# Mutating a minibinder against a Cytophagales nucleotidyl transferase domain protein

Our target was a polymerase nucleotidyl transferase domain-containing protein from Cytophagales: MKATTIDREFILETLRAIRDRLRTEFGIERIGLYGSFARNEQTEKSDIDLVYELAVGRHLVWQEKDRLYRILRRRLHRKIDLVNQEIMNPFVSYYMRKDVIYV

Our starting design was this 83-residue minibinder: MSEVTEEELKELGLTKEQAQAVIKEFVKEELEYEKDEYPKRADYFYKNRVEYYATDPKSQRMMVEFVREGNPEMQEIVKKVKQ

Here is the predicted structure of the unmutated complex.
């Protein structure tokens, strides 16, 4: 039995491990970690902030977004704030680009 | 999330109109910054959304918080708007 530490490196390694699946199944061209986990400032209650970019012309219907969330939630063991870069509020994107790490 | 009040704006030295101008300028600068990597997003947002964000409560709140924390880009925009 191992105790899994949920930190920046665990999240990045997890995203790298499923990157090809995300691209093939969802059309995700890249996915990034931002916010407290990206800065190593997370607490025990921090949500994982993820941003994704879709291939041109690709969109996710509700069932796909729900399935994507469940895949990530199961592997990362924390609540996830998952957002599409294309529609992100410009104030949030400004904040995000200061610390985002893409895989 | 509480809506920004005129009293909060006065504490920052901003009128309601100046606050909207600050948000518009910030949005324009952010989208210009994204232009090389995300040209379609930058063009779409500039043409269709700048005015929307000026009155959007979330954007107003985030502008106030950026000003309060001394964000350098926001401080420059405030100076420009106040001239």
């Amino acid at each position: 039995m191992k105790a899994t530490t949920i930190d920046r490196e665990f999240i990045l390694e997890t995203l790298r491990a499923i990157r090809d699946r995300l691209r093939t199944e969802f059309g995700i061209e890249r996915i990034g970690l931002y916010g407290s986990f990206a800065r190593n400032e997370q607490t025990e209650k921090s949500d994982i902030d993820l941003v994704y970019e879709l291939a041109v012309g690709r969109h996710l219907v509700w069932q796909e977004k729900d399935r994507l969330y469940r895949i990530l939630r199961r592997r990362l063991h924390r609540k996830i704030d998952l957002v599409n870069q294309e529609i992100m509020n410009p104030f949030v994107s400004y904040y995000m680009r200061k610390d985002v790490i893409y895989v | 999330m509480s809506e920004v009040t005129e009293e909060e704006l006065k504490e920052l030295g901003l009128t309601k109109e100046q606050a909207q101008a600050v948000i518009k300028e910030f949005v324009k600068e952010e989208l210009e910054y994204e232009k090389d990597e995300y040209p379609k997003r930058a063009d779409y947002f500039y043409k269709n959304r700048v005015e929307y964000y000026a009155t959007d409560p979330k954007s107003q709140r985030m502008m106030v918080e950026f000003v309060r924390e001394g964000n350098p880009e926001m401080q420059e925009i405030v100076k420009k708007v106040k001239q």

The site on the target ran from a loop, Gln85 to Asn89, into a helix carrying Pro90, Phe91, Val92, Ser93, Tyr94, Tyr95 and Arg97. Nearby strands contributed Arg30 and Glu53. The binder met this surface with its second through fifth helices and their loops.

Every structure and outcome here was computed, and none was confirmed by experiment. Each mutant was made from the best design up to that point, the working design, and compared with it.

## E30K

Put simply, E30K made the binder stick less tightly in the prediction. Glu30, in the binder's helix 2, had packed against target Tyr94 and formed a salt bridge with Arg97. Lysine kept only the packing, and binder Glu34 and Arg41 lost their hydrogen bonds to target Ser93. A positive charge so near Arg97 was probably unwelcome. We kept the starting design.

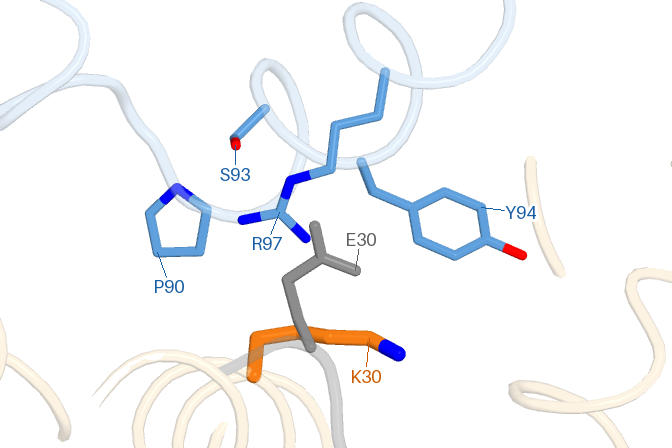
E30K beside target Pro90, Ser93, Tyr94 and Arg97, with the old side chain in gray, the new one in orange and target residues in blue. Dashes in these pictures mark polar contacts in a single prediction; some don't hold up in repeat predictions, and the text doesn't count them.

## S59A

S59A left us with a much weaker predicted binder. Ser59, in helix 4, had hydrogen-bonded to target Asn89 while resting against Phe91. Alanine still touched the ring but had no hydroxyl to offer Asn89. Binder Glu34 and Tyr38 also lost hydrogen bonds to the target, suggesting that the serine helped to seat the wider interface.

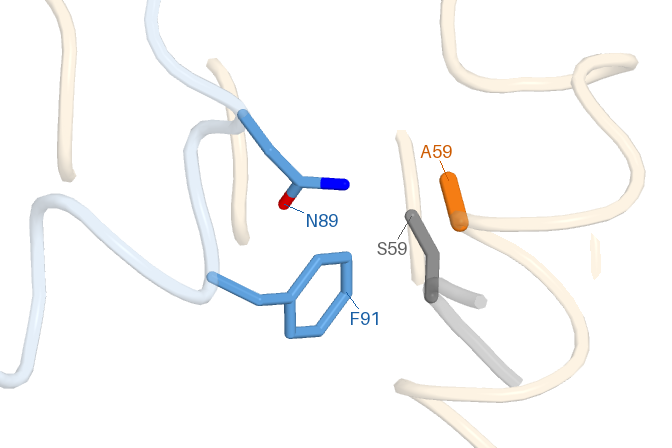
S59A with target Asn89 and Phe91.

## E37D

Per the model, binding after E37D moved neither up nor down to any real extent. Glu37, in helix 2, had formed a salt bridge with target Arg30. Aspartate, one carbon shorter, made no consistent contact, so this charge pair apparently added little. Like the other neutral mutations, it was not carried forward.

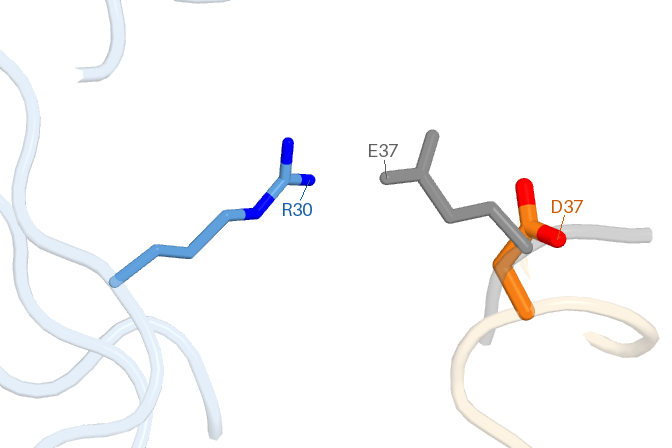
E37D with target Arg30.

## F26L

Under F26L, the predicted interface became far weaker. Phe26, in helix 2, had packed against both Phe91 and Tyr94 of the target. The mutant could not be placed on the target reliably, so we had no new contacts to read. Leucine is also hydrophobic, which suggested that the size and flat face of the ring mattered here.

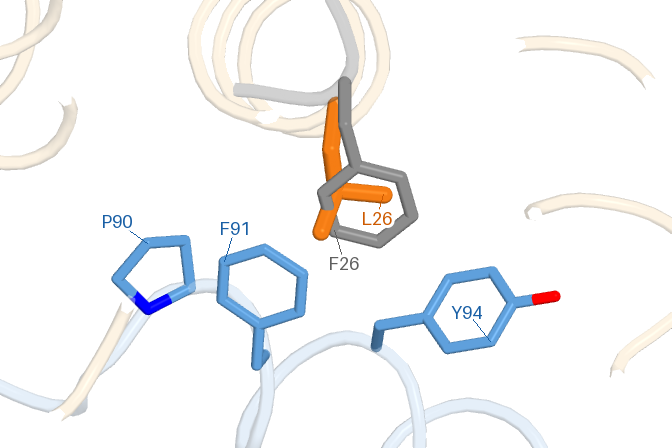
F26L with target Pro90, Phe91 and Tyr94.

## E73A

When introduced into this binder, E73A had essentially no effect on predicted binding. From helix 5, Glu73 had packed against target Tyr94, hydrogen-bonded to it and formed a salt bridge with Lys98. Alanine only grazed Tyr94. Those polar contacts may have been worth little more than the contacts with water that they replaced.

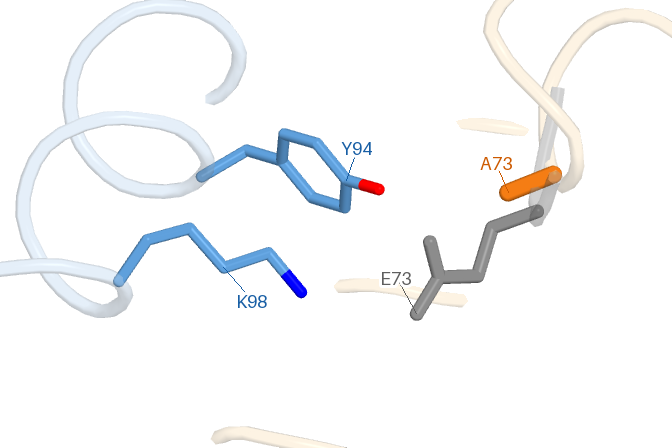
E73A with target Tyr94 and Lys98.

## S59L

The modelled complex with the S59L mutant held together less tightly than the working design's. Leucine gave up the serine's hydrogen bond and instead packed against target Asn89, Pro90 and Phe91, while binder Phe45 lost touch with Pro90. The added hydrophobic surface apparently could not replace a small polar group, although it cost less than alanine had.

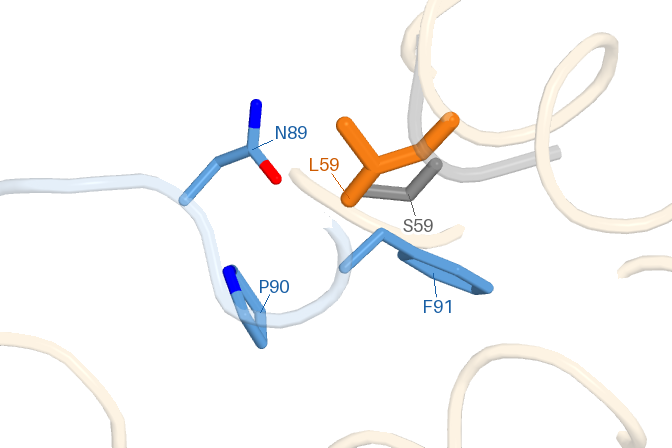
S59L with target Asn89, Pro90 and Phe91.

## D56E

In short, the D56E mutant was predicted to stick about as well as before. Asp56, in the loop leading into helix 4, had only brushed target Asn89. The longer glutamate reached it and formed a hydrogen bond. Holding a flexible side chain in place has a cost, which may have cancelled the gain.

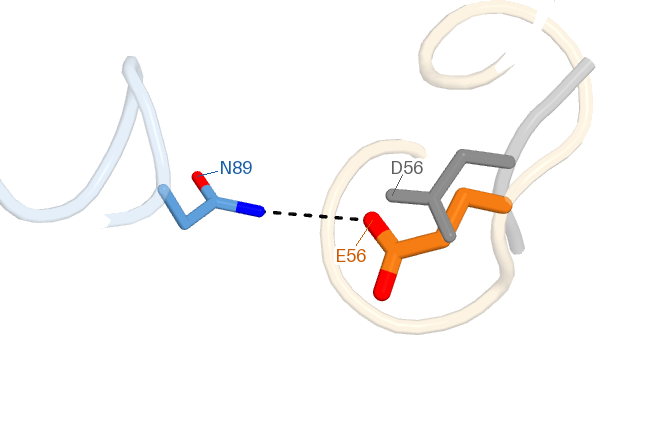
D56E with target Asn89.

## R41L

R41L left the design a weaker binder in the model. Arg41, in helix 3, had hydrogen-bonded to the target's backbone at Gln85, Glu86 and Met88, and also to Ser93. Leucine retained only the packing against Glu86, and binder Phe45 came away from Ile87 and Pro90. Arginine's long reach and hydrogen-bond donors seemed well matched to this loop's backbone carbonyls.

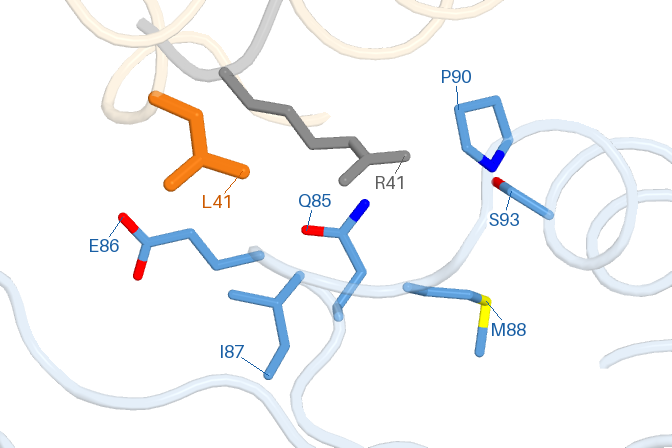
R41L with target Gln85, Glu86, Ile87, Met88, Pro90 and Ser93.

## E73M

Per the model, binding after E73M stayed about level. Methionine packed on target Tyr94 without the glutamate's hydrogen bond or salt bridge. Elsewhere, binder Tyr46 picked up target Pro90 as Phe45 lost it, and Arg41 let go of Ser93. Together with the alanine result, this suggested that position 73 was undemanding.

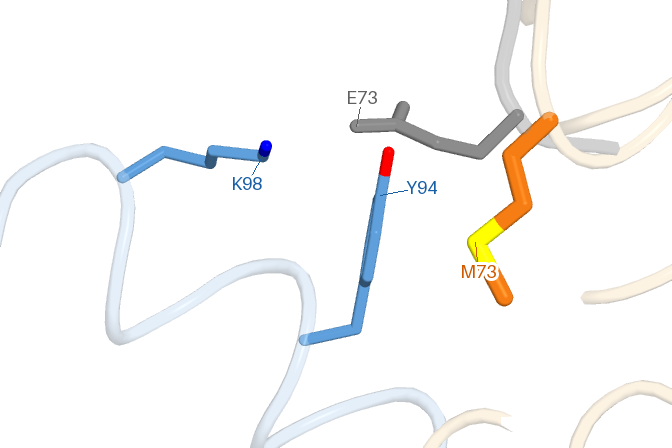
E73M with target Tyr94 and Lys98.

## R41F

Under R41F, the computed interface became weaker. Phenylalanine made none of the arginine's hydrogen bonds and only skimmed target Glu86. Binder Phe45 again lost Ile87 and Pro90, and Tyr38 lost its hydrogen bond to target Arg30. With both an aliphatic and an aromatic replacement faring worse, the likely requirement was arginine's polar tip.

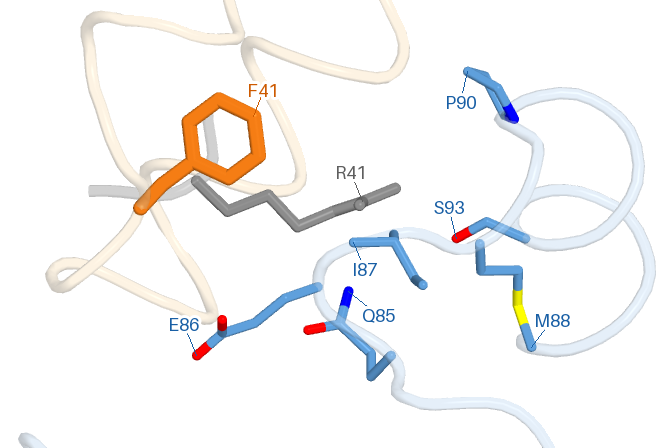
R41F with target Gln85, Glu86, Ile87, Met88, Pro90 and Ser93.

## M62V

When introduced, M62V severely impaired predicted binding. Met62, in helix 4, had lain against target Phe91 and Val92. The mutant had no trustworthy bound arrangement, so any explanation was tentative. Valine lacks methionine's reach, and its branching close to the backbone may also have sat poorly in this helix.

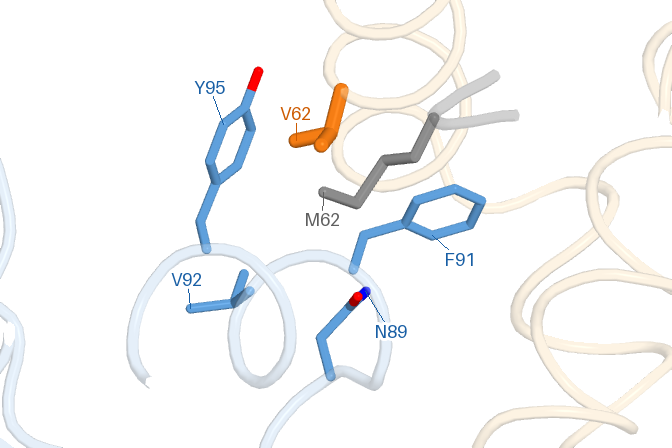
M62V with target Asn89, Phe91, Val92 and Tyr95.

## Y33H

The complex with the Y33H mutant was predicted to be about as tight as the working design's. Tyr33, in helix 2, had packed against target Arg97, whereas the smaller histidine found no lasting partner. Binder Glu73 also lost its hold on Tyr94. Neither contact seemed to bear much load.

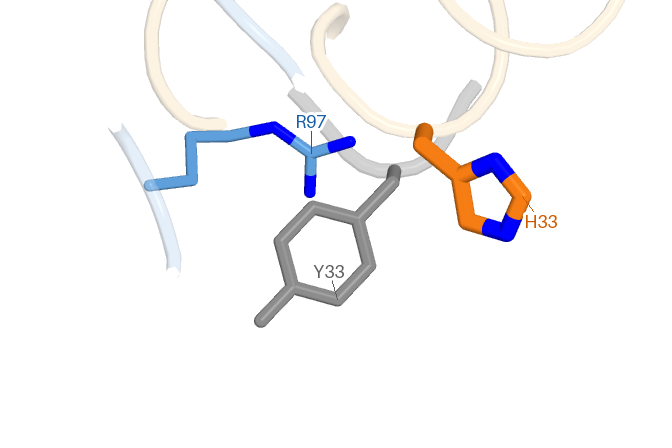
Y33H with target Arg97.

## I23V

Put simply, I23V left the binder sticking much as before in the model. Ile23, in helix 2, had packed against target Phe91, and valine, one carbon smaller, did the same. Binder Phe45 lost its contact with Pro90, at no evident cost. The starting sequence remained our working design.

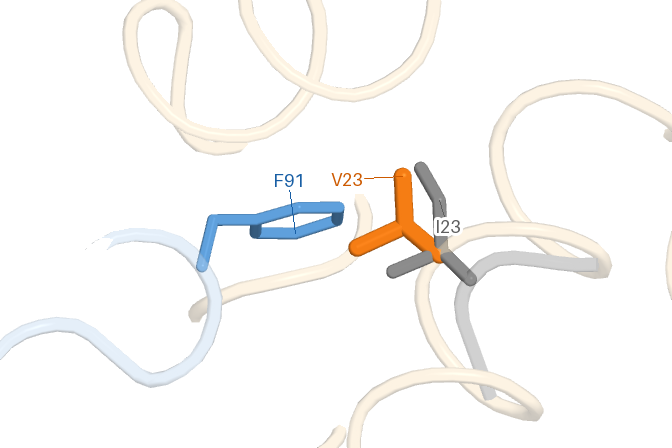
I23V with target Phe91.

## S59D

S59D left us with a weaker predicted binder. Aspartate kept both the hydrogen bond to target Asn89 and the packing on Phe91, so the contacts alone did not explain the loss. Perhaps a charge was costly so close to that hydrophobic ring. Across the replacements tried, serine's combination of small size, polarity and neutrality seemed to matter.

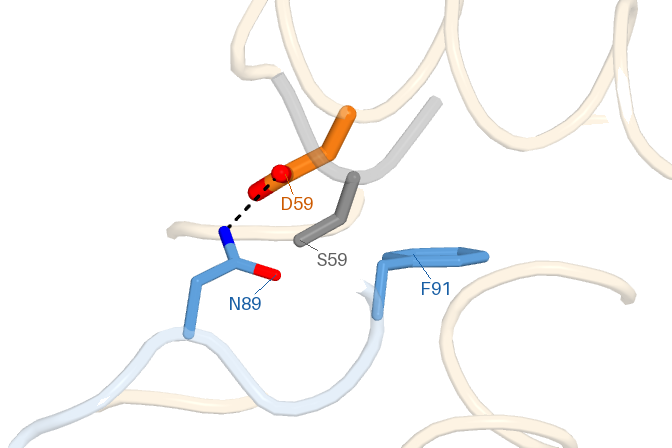
S59D with target Asn89 and Phe91.

## E30V

Per the model, binding after E30V moved upward. Valine gave up the glutamate's salt bridge to target Arg97, kept the packing on Tyr94 and added contact with Pro90. Lysine had lost the same salt bridge and fared worse, so the replacement's character evidently counted. A compact hydrophobic group probably suited the proline and tyrosine rings better than either charge. This mutant became the working design.

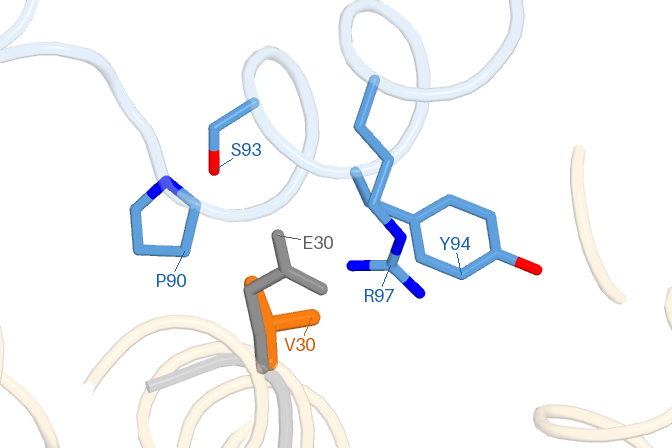
E30V with target Pro90, Ser93, Tyr94 and Arg97.

## M62A

Under M62A, the modelled interface became weaker. In the new working design, Met62 had reached target Phe91, Val92 and Tyr95. Alanine touched only Phe91, and new packing between binder Arg41 and target Met88 did not compensate. Both shorter replacements thus pointed to a need for length. Alanine's loss was milder than valine's, perhaps because it suits helices better, though the backgrounds differed.

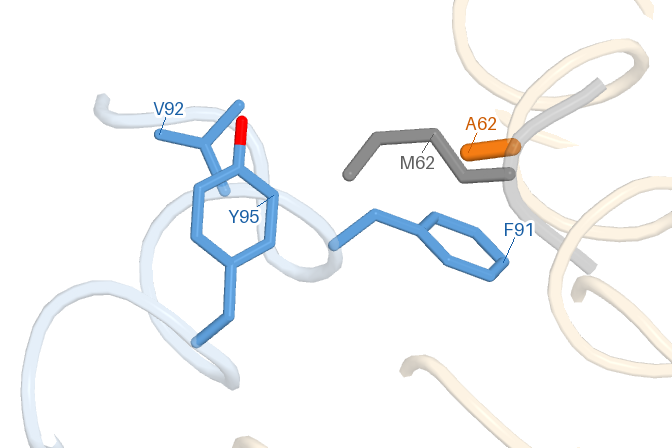
M62A with target Phe91, Val92 and Tyr95.

## F45V

When introduced into this design, F45V had little or no effect on predicted binding. Phe45, in helix 3, had packed against target Ile87 and Pro90, while valine made only glancing contact with Pro90. This ring had slipped off the target in several earlier mutants, but its own contacts now appeared dispensable. We retained phenylalanine.

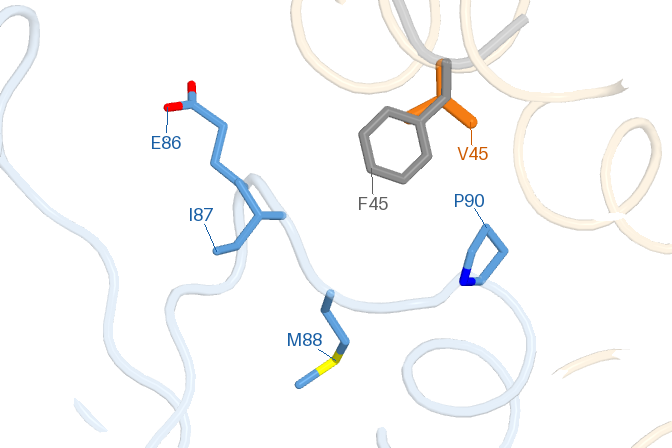
F45V with target Glu86, Ile87, Met88 and Pro90.

## I23V revisited

The complex with the I23V mutant, this time made with Val30 in place, was predicted to be tighter than the working design's. Valine packed on target Phe91 just as isoleucine had, so the contacts offered no explanation. Since the same mutation had been neutral earlier, its benefit may have depended on Val30, two turns along the same helix. We carried it forward.

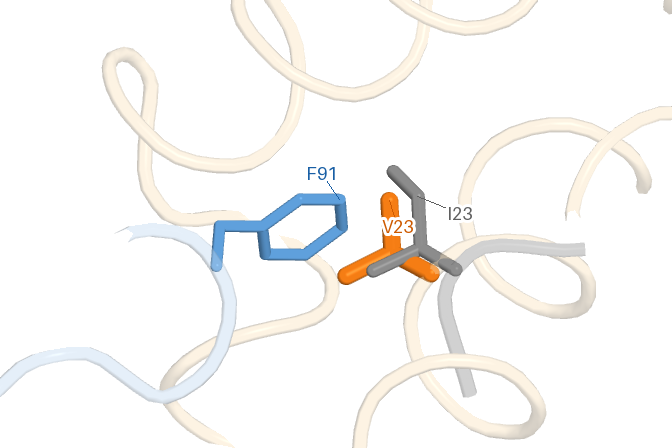
I23V with target Phe91.

## The final design

The best design overall combined E30V and I23V. Its predicted binding was far better than the starting design's, and its interface was modelled with confidence.

Its sequence was: MSEVTEEELKELGLTKEQAQAVVKEFVKEVLEYEKDEYPKRADYFYKNRVEYYATDPKSQRMMVEFVREGNPEMQEIVKKVKQ

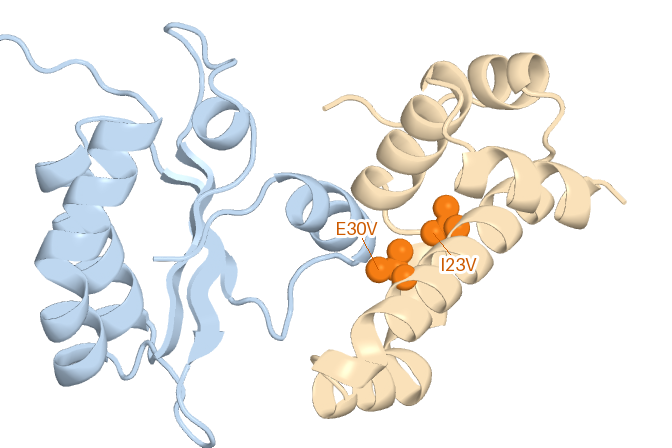
The whole final complex, with the target in pale blue, the binder in pale orange and the side chains that differ from the start as orange spheres.

## What this target wants from a binder

The predictions favored a close hydrophobic fit around target Pro90, Phe91 and Tyr94. On the binder, that meant an aromatic ring at position 26 and a long, flexible methionine at 62, where smaller side chains were costly. It also meant a compact valine at 30 and, once that was present, another at 23. Binder Val27, Tyr53, Met63 and Phe66 lined the same patch, but were never mutated.

Beside this patch, the predictions favored specific polar partners for the target's loop: arginine at binder position 41 for the backbone of Gln85, Glu86 and Met88, and a small, neutral serine at 59 for Asn89. Binder positions 33, 37, 45, 56 and 73 tolerated the replacements tried, so a visible salt bridge or an added hydrogen bond was no guarantee of better predicted binding.

The changes to avoid, according to the predictions, were shrinking Phe26 or Met62, replacing Arg41 with a hydrophobic residue, making position 59 nonpolar or charged, and placing a positive charge at position 30 beside the target's Arg97.